An isoleucine on one of the target's helices sits at the heart of this site, ringed by mostly aromatic side chains from the starting binder. The target is an HTH cro/C1-type domain-containing protein from Paenibacillaceae, and the binder is a 124-residue nanobody.

Target sequence: MKRVDLAKIKLLRKNKNISLDEMARKVGYESPNGYYYLEIGRGRFPAETLAKVADVLETPIEELFFEDEVTEMAICVLAGKNTPMRQVNKQIER

Starting nanobody: QVQLQESGGGLVQAGGSLRLSCAASEHIFSSYAMGWFRQAPGKEREFVAAILSSGGSTYYADSVKGRFTISRDNAKRTQYLQMSSLKPEDTAVYYCAAFRARKGSGLIQLQIYWGQGTQVTVSS

Modelled complex:
Amino acid sequence: MKRVDLAKIKLLRKNKNISLDEMARKVGYESPNGYYYLEIGRGRFPAETLAKVADVLETPIEELFFEDEVTEMAICVLAGKNTPMRQVNKQIER
Amino acid sequence: QVQLQESGGGLVQAGGSLRLSCAASEHIFSSYAMGWFRQAPGKEREFVAAILSSGGSTYYADSVKGRFTISRDNAKRTQYLQMSSLKPEDTAVYYCAAFRARKGSGLIQLQIYWGQGTQVTVSS
């Protein structure tokens, strides 16, 4: 099941130096609070709003999702040799 | 900003038990798998156990199955590793981890946040 990657959206927005006010305006919100609640997970992104976010961030919309099933696959590789199908790269975020 | 706070390590006799704890922020706890890795001197860090954020599915390394139990308390945003029937070979620094994977172009990319580590020493 795909879920919106809120952490990635926040990171991409900050990397482009886009404020909450600016993002809210660009995606059609009257105030930054409406957008802020979406970004912290208190509401669900409307599909059209998420599409506008993808455009502002210059990122394909499909890259703004993640799946628990992919994490489960990585755990299986880490735990044993039952399905060593792909290499798993590690990243450390600070 | 990710912060993992571990506790519960220490010295225990073989056959004994310990419970490790790790607290994380709400958004980490709700969307990242929580787990434990361990590292003994001169060895690579190895997977111990994990619990998925959705559904609560649990996974264990073969070396700890039946002895260790991972669980989570969503209200406290805390995961636990109950270690029982401890052996000297369980001696290591235990690291809390929050992790999530993404599928890239034919490659799985794993993002891991690490705690500071807590020493577990099992004496014979």
């Amino acid at each position: 099941m795909k879920r919106v990657d809120l952490a990635k959206i926040k990171l991409l927005r900050k990397n482009k130096n886009i404020s909450l006010d600016e993002m809210a305006r660009k995606v059609g919100y009257e105030s930054p609070n409406g957008y802020y609640y979406l970004e912290i997970g208190r509401g669900r992104f409307p599909a059209e709003t998420l599409a506008k976010v993808a455009d502002v961030l210059e990122t394909p919309i499909e890259e703004l999702f993640f799946e628990d099933e992919v994490t489960e696959m990585a755990i299986c590789v880490l735990a044993g040799k039952n399905t060593p199908m792909r290499q798993v790269n590690k990243q450390i975020e600070r | 900003q990710v912060q993992l706070q571990e506790s519960g390590g220490g010295l225990v006799q073989a056959g004994g038990s310990l419970r490790l704890s790790c607290a994380a922020s709400e958004h980490i706890f709700s969307s990242y798998a929580m787990g434990w890795f361990r590292q003994a001197p001169g060895k690579e860090r190895e997977f111990v156990a994990a619990i998925l954020s959705s559904g609560g599915s649990t996974y264990y390394a073969d070396s700890v199955k039946g002895r260790f139990t991972i669980s989570r308390d969503n209200a406290k945003r805390t995961q636990y590793l109950q270690m029982s029937s401890l052996k000297p070979e369980d001696t290591a620094v235990y690291y809390c981890a929050a992790f999530r994977a993404r599928k890239g172009s034919g490659l799985i990319q794993l993002q891991i946040y690490w705690g500071q580590g807590t020493q577990v020493t099992v004496s014979s």

All structures and outcomes here come from comparing computed models of the interface, and none is measured. Numbering runs sequentially along each chain and follows no antibody scheme. Each trial modifies the incumbent, meaning the best design so far.

## Trial 1: Position 112

Problem: True or false: with I112Q, the nanobody binds less well than the starting design?

Solution: True, it is predicted to bind less well. Ile112 in the binder's CDR3 only grazes target Lys90, yet with polar glutamine there the complex cannot be modelled reliably. So faint a contact does not explain the loss. Ile112 stays.

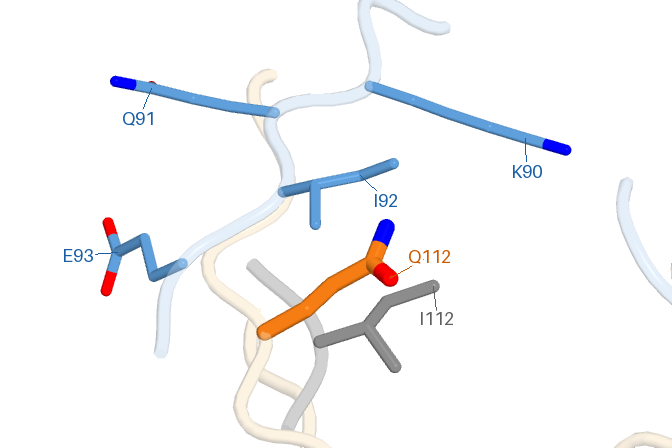
I112Q near target Lys90, Gln91, Ile92 and Glu93, with the old side chain gray, the new one orange and target residues blue. These views use one predicted model apiece and draw its polar contacts as dashes; the text goes by what most predictions agree on, which may be fewer bonds.

## Trial 2: Position 110

Problem: Does the L110M variant retain less affinity than the incumbent?

Solution: No, its predicted affinity is about the same. Leu110 in CDR3 rests against target Val88, whereas methionine lies against target Ala74 and Leu78. One hydrophobic contact seems to substitute for another, and the replacement is not kept.

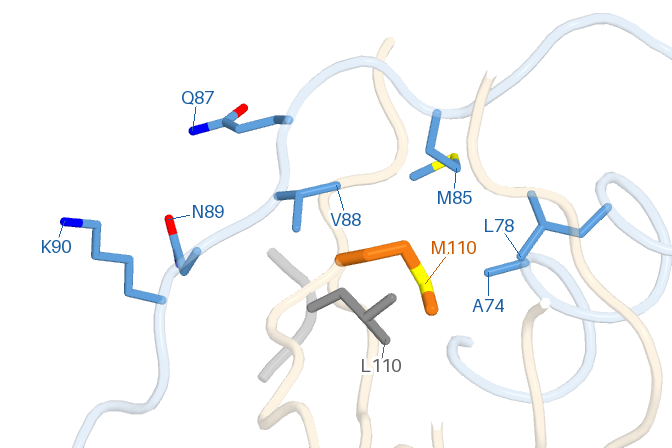
L110M among target residues including Ala74, Leu78 and Val88.

## Trial 3: Positions 53, 54 and 111

Problem: What is the binding consequence of S53G/S54P/Q111R?

Solution: Essentially unaltered binding is predicted, though the variant's placement is uncertain. In the incumbent, Ser54 of CDR2 hydrogen-bonds to target Asp68, Ser53 brushes target Arg3 and Asp68, and Gln111 of CDR3 skims target Gln91 and Glu93. Proline has no hydroxyl to preserve that bond, but the new contacts cannot be read. The incumbent stands.

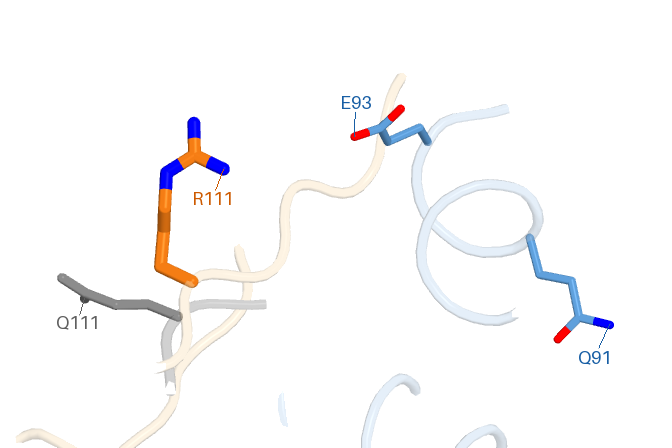
Q111R beside target Gln91 and Glu93.

## Trial 4: Positions 31 and 108

Problem: Does binding rise after S31E/I108L?

Solution: No, computed binding stays roughly flat. In CDR1, Glu31 keeps serine's contact with target Phe66 and adds packing and a hydrogen bond to the backbone at target Leu6, but brings its negative charge near target Asp5. In CDR3, Leu108 keeps target Met73 while trading Val70 for Ala74. Gains and costs may cancel, and neither replacement is adopted.

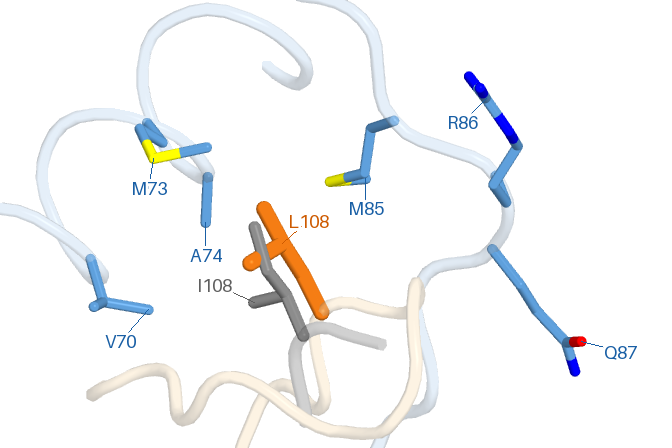
I108L with target residues including Val70, Met73 and Ala74.

## Trial 5: Position 99

Problem: Would F99L hurt how this binder sticks to the target?

Solution: No, it is actually predicted to help. Phe99 in CDR3 presses on target Ile75, while the smaller leucine only lightly meets target Thr71 and Leu78. Meanwhile binder Leu110 gains packing against target Leu78, so removing the ring may let neighbouring residues settle onto the helix. F99L is carried forward.

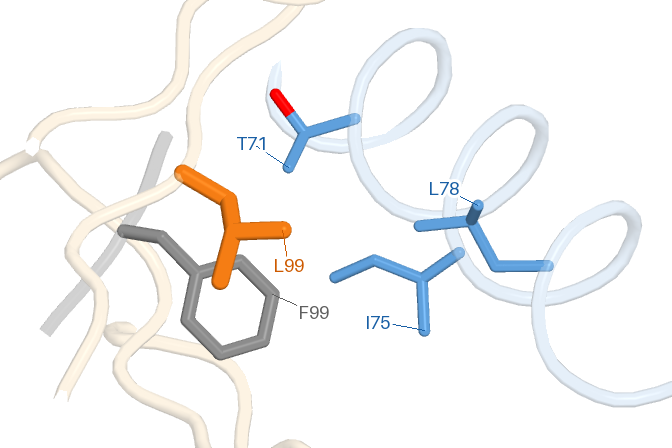
F99L beside target Thr71, Ile75 and Leu78.

## Trial 6: Positions 52, 99 and 111

Problem: How does L52R/L99F/Q111E compare with the incumbent?

Solution: It probably underperforms by a wide margin, and no dependable binding arrangement emerges. Leu52 in CDR2, which lies against target Glu72, becomes long and charged, while binder Gln111 has no lasting contact to lose. Restoring binder Phe99 reverses the previous gain, but the blame cannot be divided among the three. All are discarded.

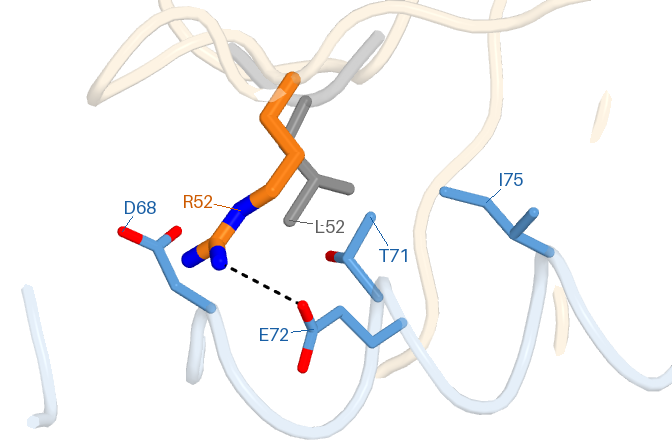
L52R near target Asp68, Thr71, Glu72 and Ile75.

## Trial 7: Positions 54, 99 and 112

Problem: True or false: with S54G/L99M/I112E, the nanobody no longer binds as well as the incumbent?

Solution: True, weaker binding is predicted, with no trustworthy placement. Glycine removes the binder hydroxyl that bonds to target Asp68. Binder Leu99 and Ile112 have only glancing contacts, the former with target Thr71 and Leu78, the latter with target Ile92. A polar residue at 112 again accompanies a loss, although here it is not isolated. Nothing is kept.

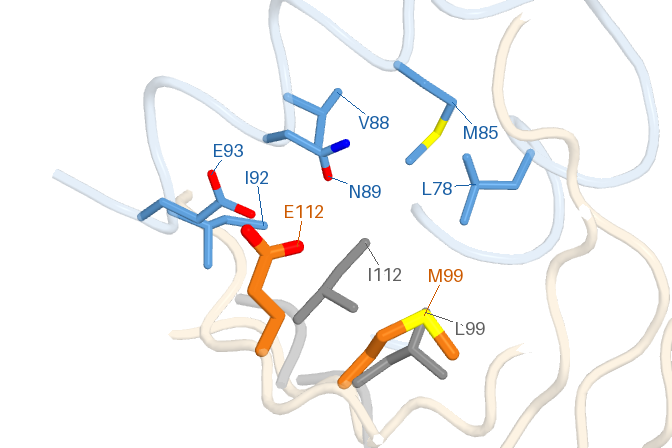
I112E and L99M laid onto the earlier design's pose, near target residues including Leu78, Val88 and Ile92.

## Trial 8: Position 111

Problem: Does the Q111S variant retain less affinity than the incumbent?

Solution: No, it is expected to retain about the same. Neither glutamine nor serine at this CDR3 position engages the target steadily, which may explain the indifference. Binder Ile108 picks up target Val88 without evident benefit, and Gln111 remains.

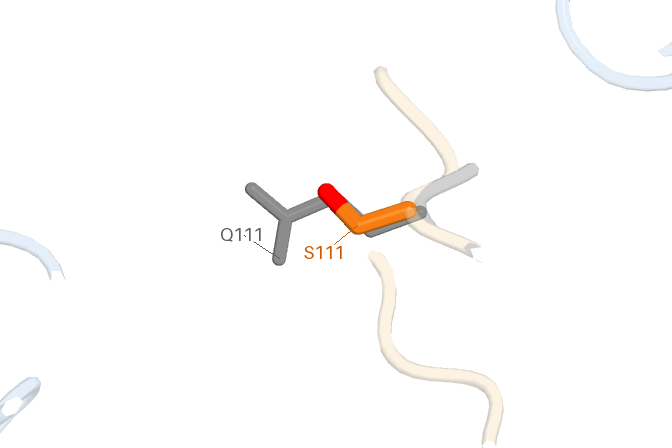
Q111S, with the old binder laid onto the new pose and no target residue close enough to draw.

## Trial 9: Position 31

Problem: What does S31L mean for binding?

Solution: Reduced binding is predicted. Ser31 in CDR1 sits against target Phe66, and with leucine the nanobody finds no convincing position. Size alone seems an unlikely cause, since glutamate is accommodated alongside I108L. Leucine's branched, nonpolar shape may fit poorly here. Ser31 stays.

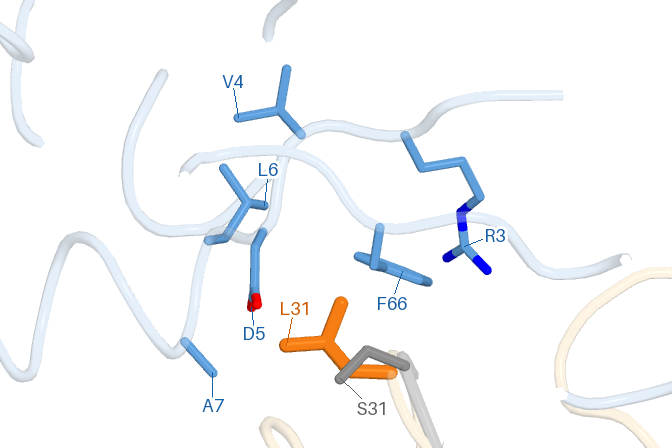
S31L laid onto the earlier design's pose, near target residues including Asp5, Leu6 and Phe66.

## Trial 10: Positions 59, 101 and 111

Problem: Does binding rise after Y59N/A101H/Q111Y?

Solution: No, predicted binding falls sharply, and the variant's contacts are unresolved. Tyr59 in CDR2 hydrogen-bonds to target Glu72 and also covers Ile75 and Cys76 on that helix. Ala101 in CDR3 nestles against target Val70, its backbone bonding to target Thr71, while binder Gln111 has no steady partner. Losing the aromatic ring or crowding the alanine's niche could each be costly. The incumbent is unchanged.

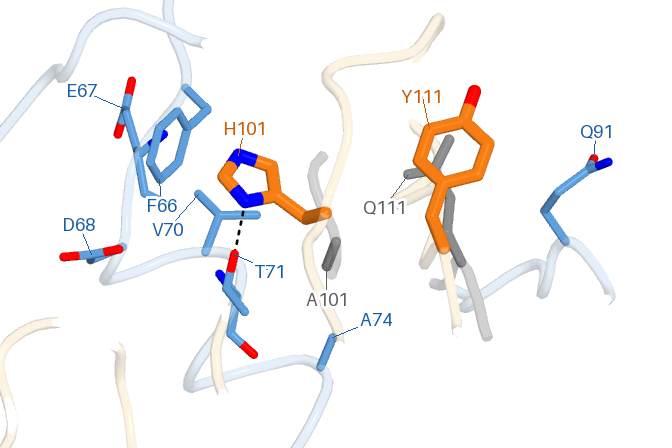
A101H and Q111Y with target residues including Val70, Thr71 and Gln91.

## Trial 11: Positions 31, 53 and 54

Problem: Would S31N/S53D/S54D weaken the binder's hold?

Solution: Yes, it is predicted to, and the modelled complex becomes unreliable. The incumbent's Ser31 touches target Phe66, its Ser53 lies near target Arg3 and Asp68, and its Ser54 bonds to that same aspartate. New carboxylates in CDR2 plausibly repel target Asp68, though S31N may contribute. The serines are retained.

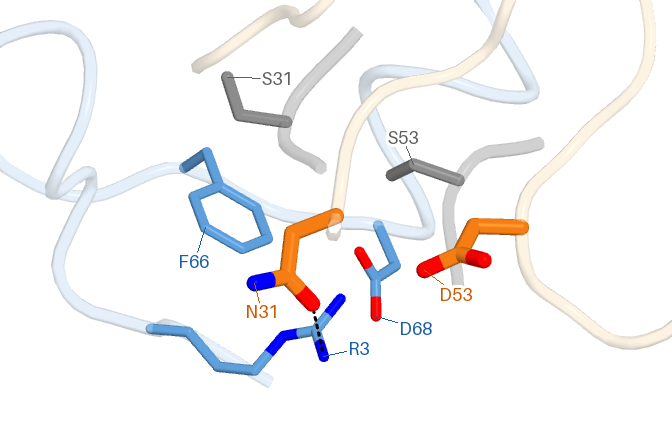
S31N and S53D near target Arg3, Phe66 and Asp68.

## Trial 12: Position 32

Problem: How does Y32S fare against the incumbent?

Solution: It probably outperforms it. Neither side chain at this CDR1 position holds a steady target contact, so the effect looks indirect, perhaps through room made for CDR3. Binder Arg100 gains packing on target Asp5, and binder Ala101 adds packing on target Thr71 and a backbone-to-backbone hydrogen bond with target Glu67. In exchange, the binder's Ser31 and Ser54 release target Phe66 and Asp68, respectively. Y32S is carried forward.

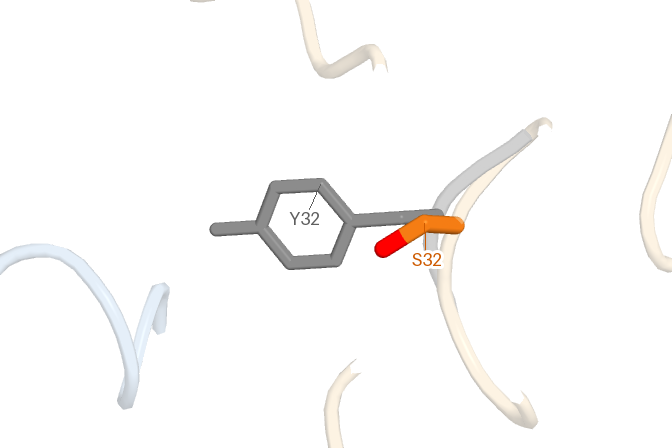
Y32S, with the old binder laid onto the new pose and no target residue within drawing range.

## Trial 13: Positions 53, 111 and 113

Problem: True or false: with S53R/Q111E/Y113W, the nanobody binds less well than the incumbent?

Solution: False, it is predicted to bind better. Two previously unengaged binder positions form salt bridges, Arg53 with target Asp68 and Glu111 with target Lys8, despite nearby like charges on target Arg3 and Asp5, respectively. Glu111 also leans on target Val88. Binder Trp113 gives up tyrosine's hydrogen bonds to target Asp5 and the Lys8 backbone, but its larger ring keeps target Ala7 and Lys8 and reaches Leu11 and Ile92.

The nanobody shifts, and its Leu110 and Ile112 make backbone hydrogen bonds with the target strand at Val88 and Lys90. Binder Trp114 meets target Gln91, while binder Arg100 loses its packing on target Asp5. No single replacement can take the credit, and all three are kept.

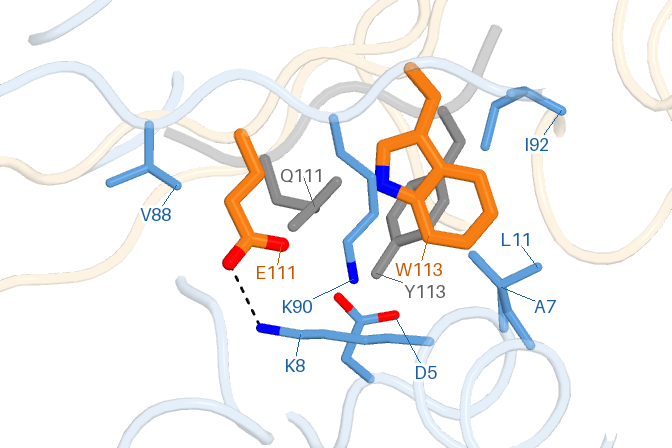
Y113W and Q111E among target residues including Ala7, Lys8, Leu11, Val88 and Ile92.

## Trial 14: Position 102

Problem: Does the R102M variant retain less affinity than the incumbent?

Solution: Yes, its computed affinity is lower. Arg102 in CDR3 lies against target Glu63, close to the like charge of target Lys8. Methionine removes that repulsion, keeps the Glu63 contact and adds target Phe65, so the contacts do not explain the loss. A positive charge may be useful near the target's acidic Glu62 and Glu63. Arg102 stays.

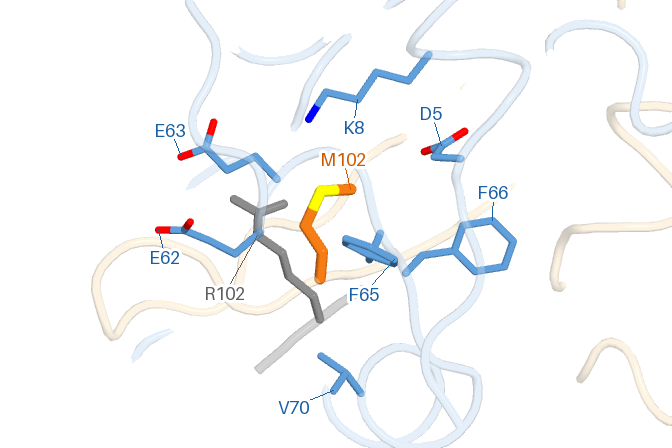
R102M with target residues including Lys8, Glu62, Glu63 and Phe65.

## Trial 15: Position 29

Problem: What is the binding consequence of F29L?

Solution: Little change in binding is expected. Neither phenylalanine nor leucine at this CDR1 position makes a lasting target contact. Binder Arg100 regains its packing on target Asp5 without a clear advantage, and the incumbent stands.

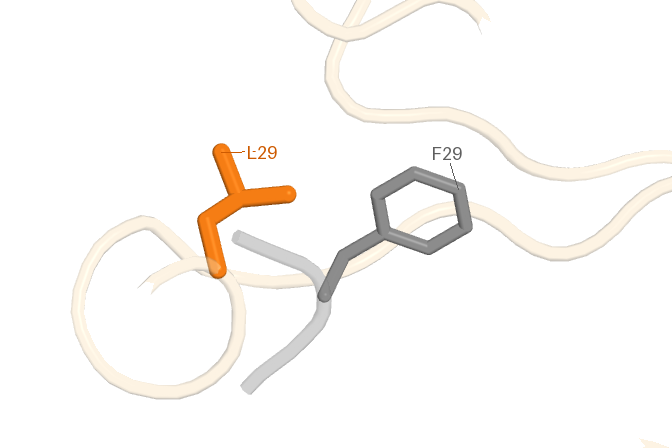
F29L, with no target residue near enough to be shown.

## Trial 16: Positions 29 and 52

Problem: Does binding rise after F29L/L52S?

Solution: Yes, predicted binding rises. Ser52 in CDR2 still touches target Glu72, as leucine does, and binder Leu29 just reaches target Ala7. The main gains lie elsewhere: binder Val2 packs against target Lys10, binder Glu26 forms a salt bridge with that lysine, and binder Ile28 meets target Leu6. Since F29L alone changes little, L52S appears responsible, by itself or in partnership with it. A smaller side chain may let the nanobody lean toward the target's first helix. Both replacements are kept.

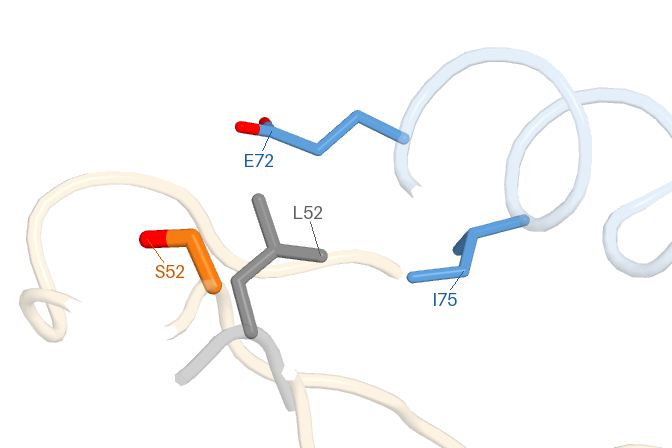
L52S beside target Glu72 and Ile75.

## What this target wants

The best design overall is the trial 16 variant, which carries F29L/Y32S/L52S/S53R/F99L/Q111E/Y113W. It is predicted to bind far better than the starting nanobody, and its interface is modelled with confidence.

Final nanobody: QVQLQESGGGLVQAGGSLRLSCAASEHILSSSAMGWFRQAPGKEREFVAAISRSGGSTYYADSVKGRFTISRDNAKRTQYLQMSSLKPEDTAVYYCAALRARKGSGLIQLEIWWGQGTQVTVSS

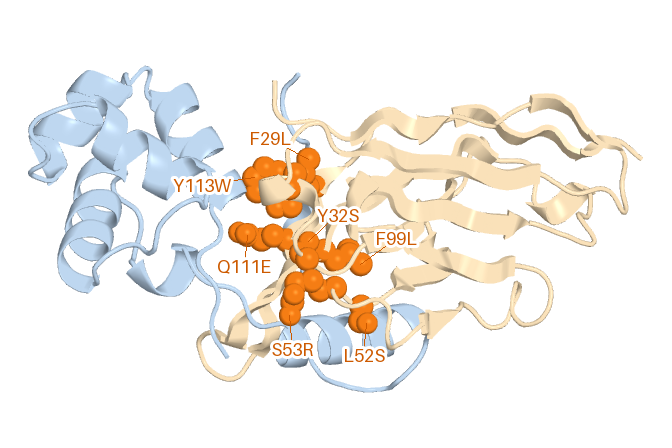
The whole final complex, with the target pale blue, the binder pale orange and side chains that differ from the start as orange spheres.

The predictions favor a hydrophobic cover over the target helix bearing Ile75 and Leu78, supplied by binder Phe37, Phe47, Ala50, Tyr59, Leu99 and Leu110. Tyr59 also hydrogen-bonds to target Glu72, and the binder's small Ala101 lies close enough for backbone bonds to target Glu67 and Thr71. Further along CDR3, Ile108, Leu110 and Ile112 pair through their backbones with the target strand from Arg86 to Lys90. A large aromatic at binder position 113 spans target Ala7, Leu11 and Ile92.

Around this core they favor complementary charges: binder Arg53 and Arg100 for target Asp68 and Asp5, binder Glu26 for target Lys10, and binder Glu111 for target Lys8 and Lys90. They also favor smaller side chains at binder positions 32, 52 and 99, apparently because these let other residues engage.

In the binder, the predictions argue against glutamine at 112, leucine at 31 and methionine in place of Arg102. With less certainty, because the replacements come in groups, they also discourage acids at 53 and 54, arginine at 52, bulk at 101 and loss of the Tyr59 ring.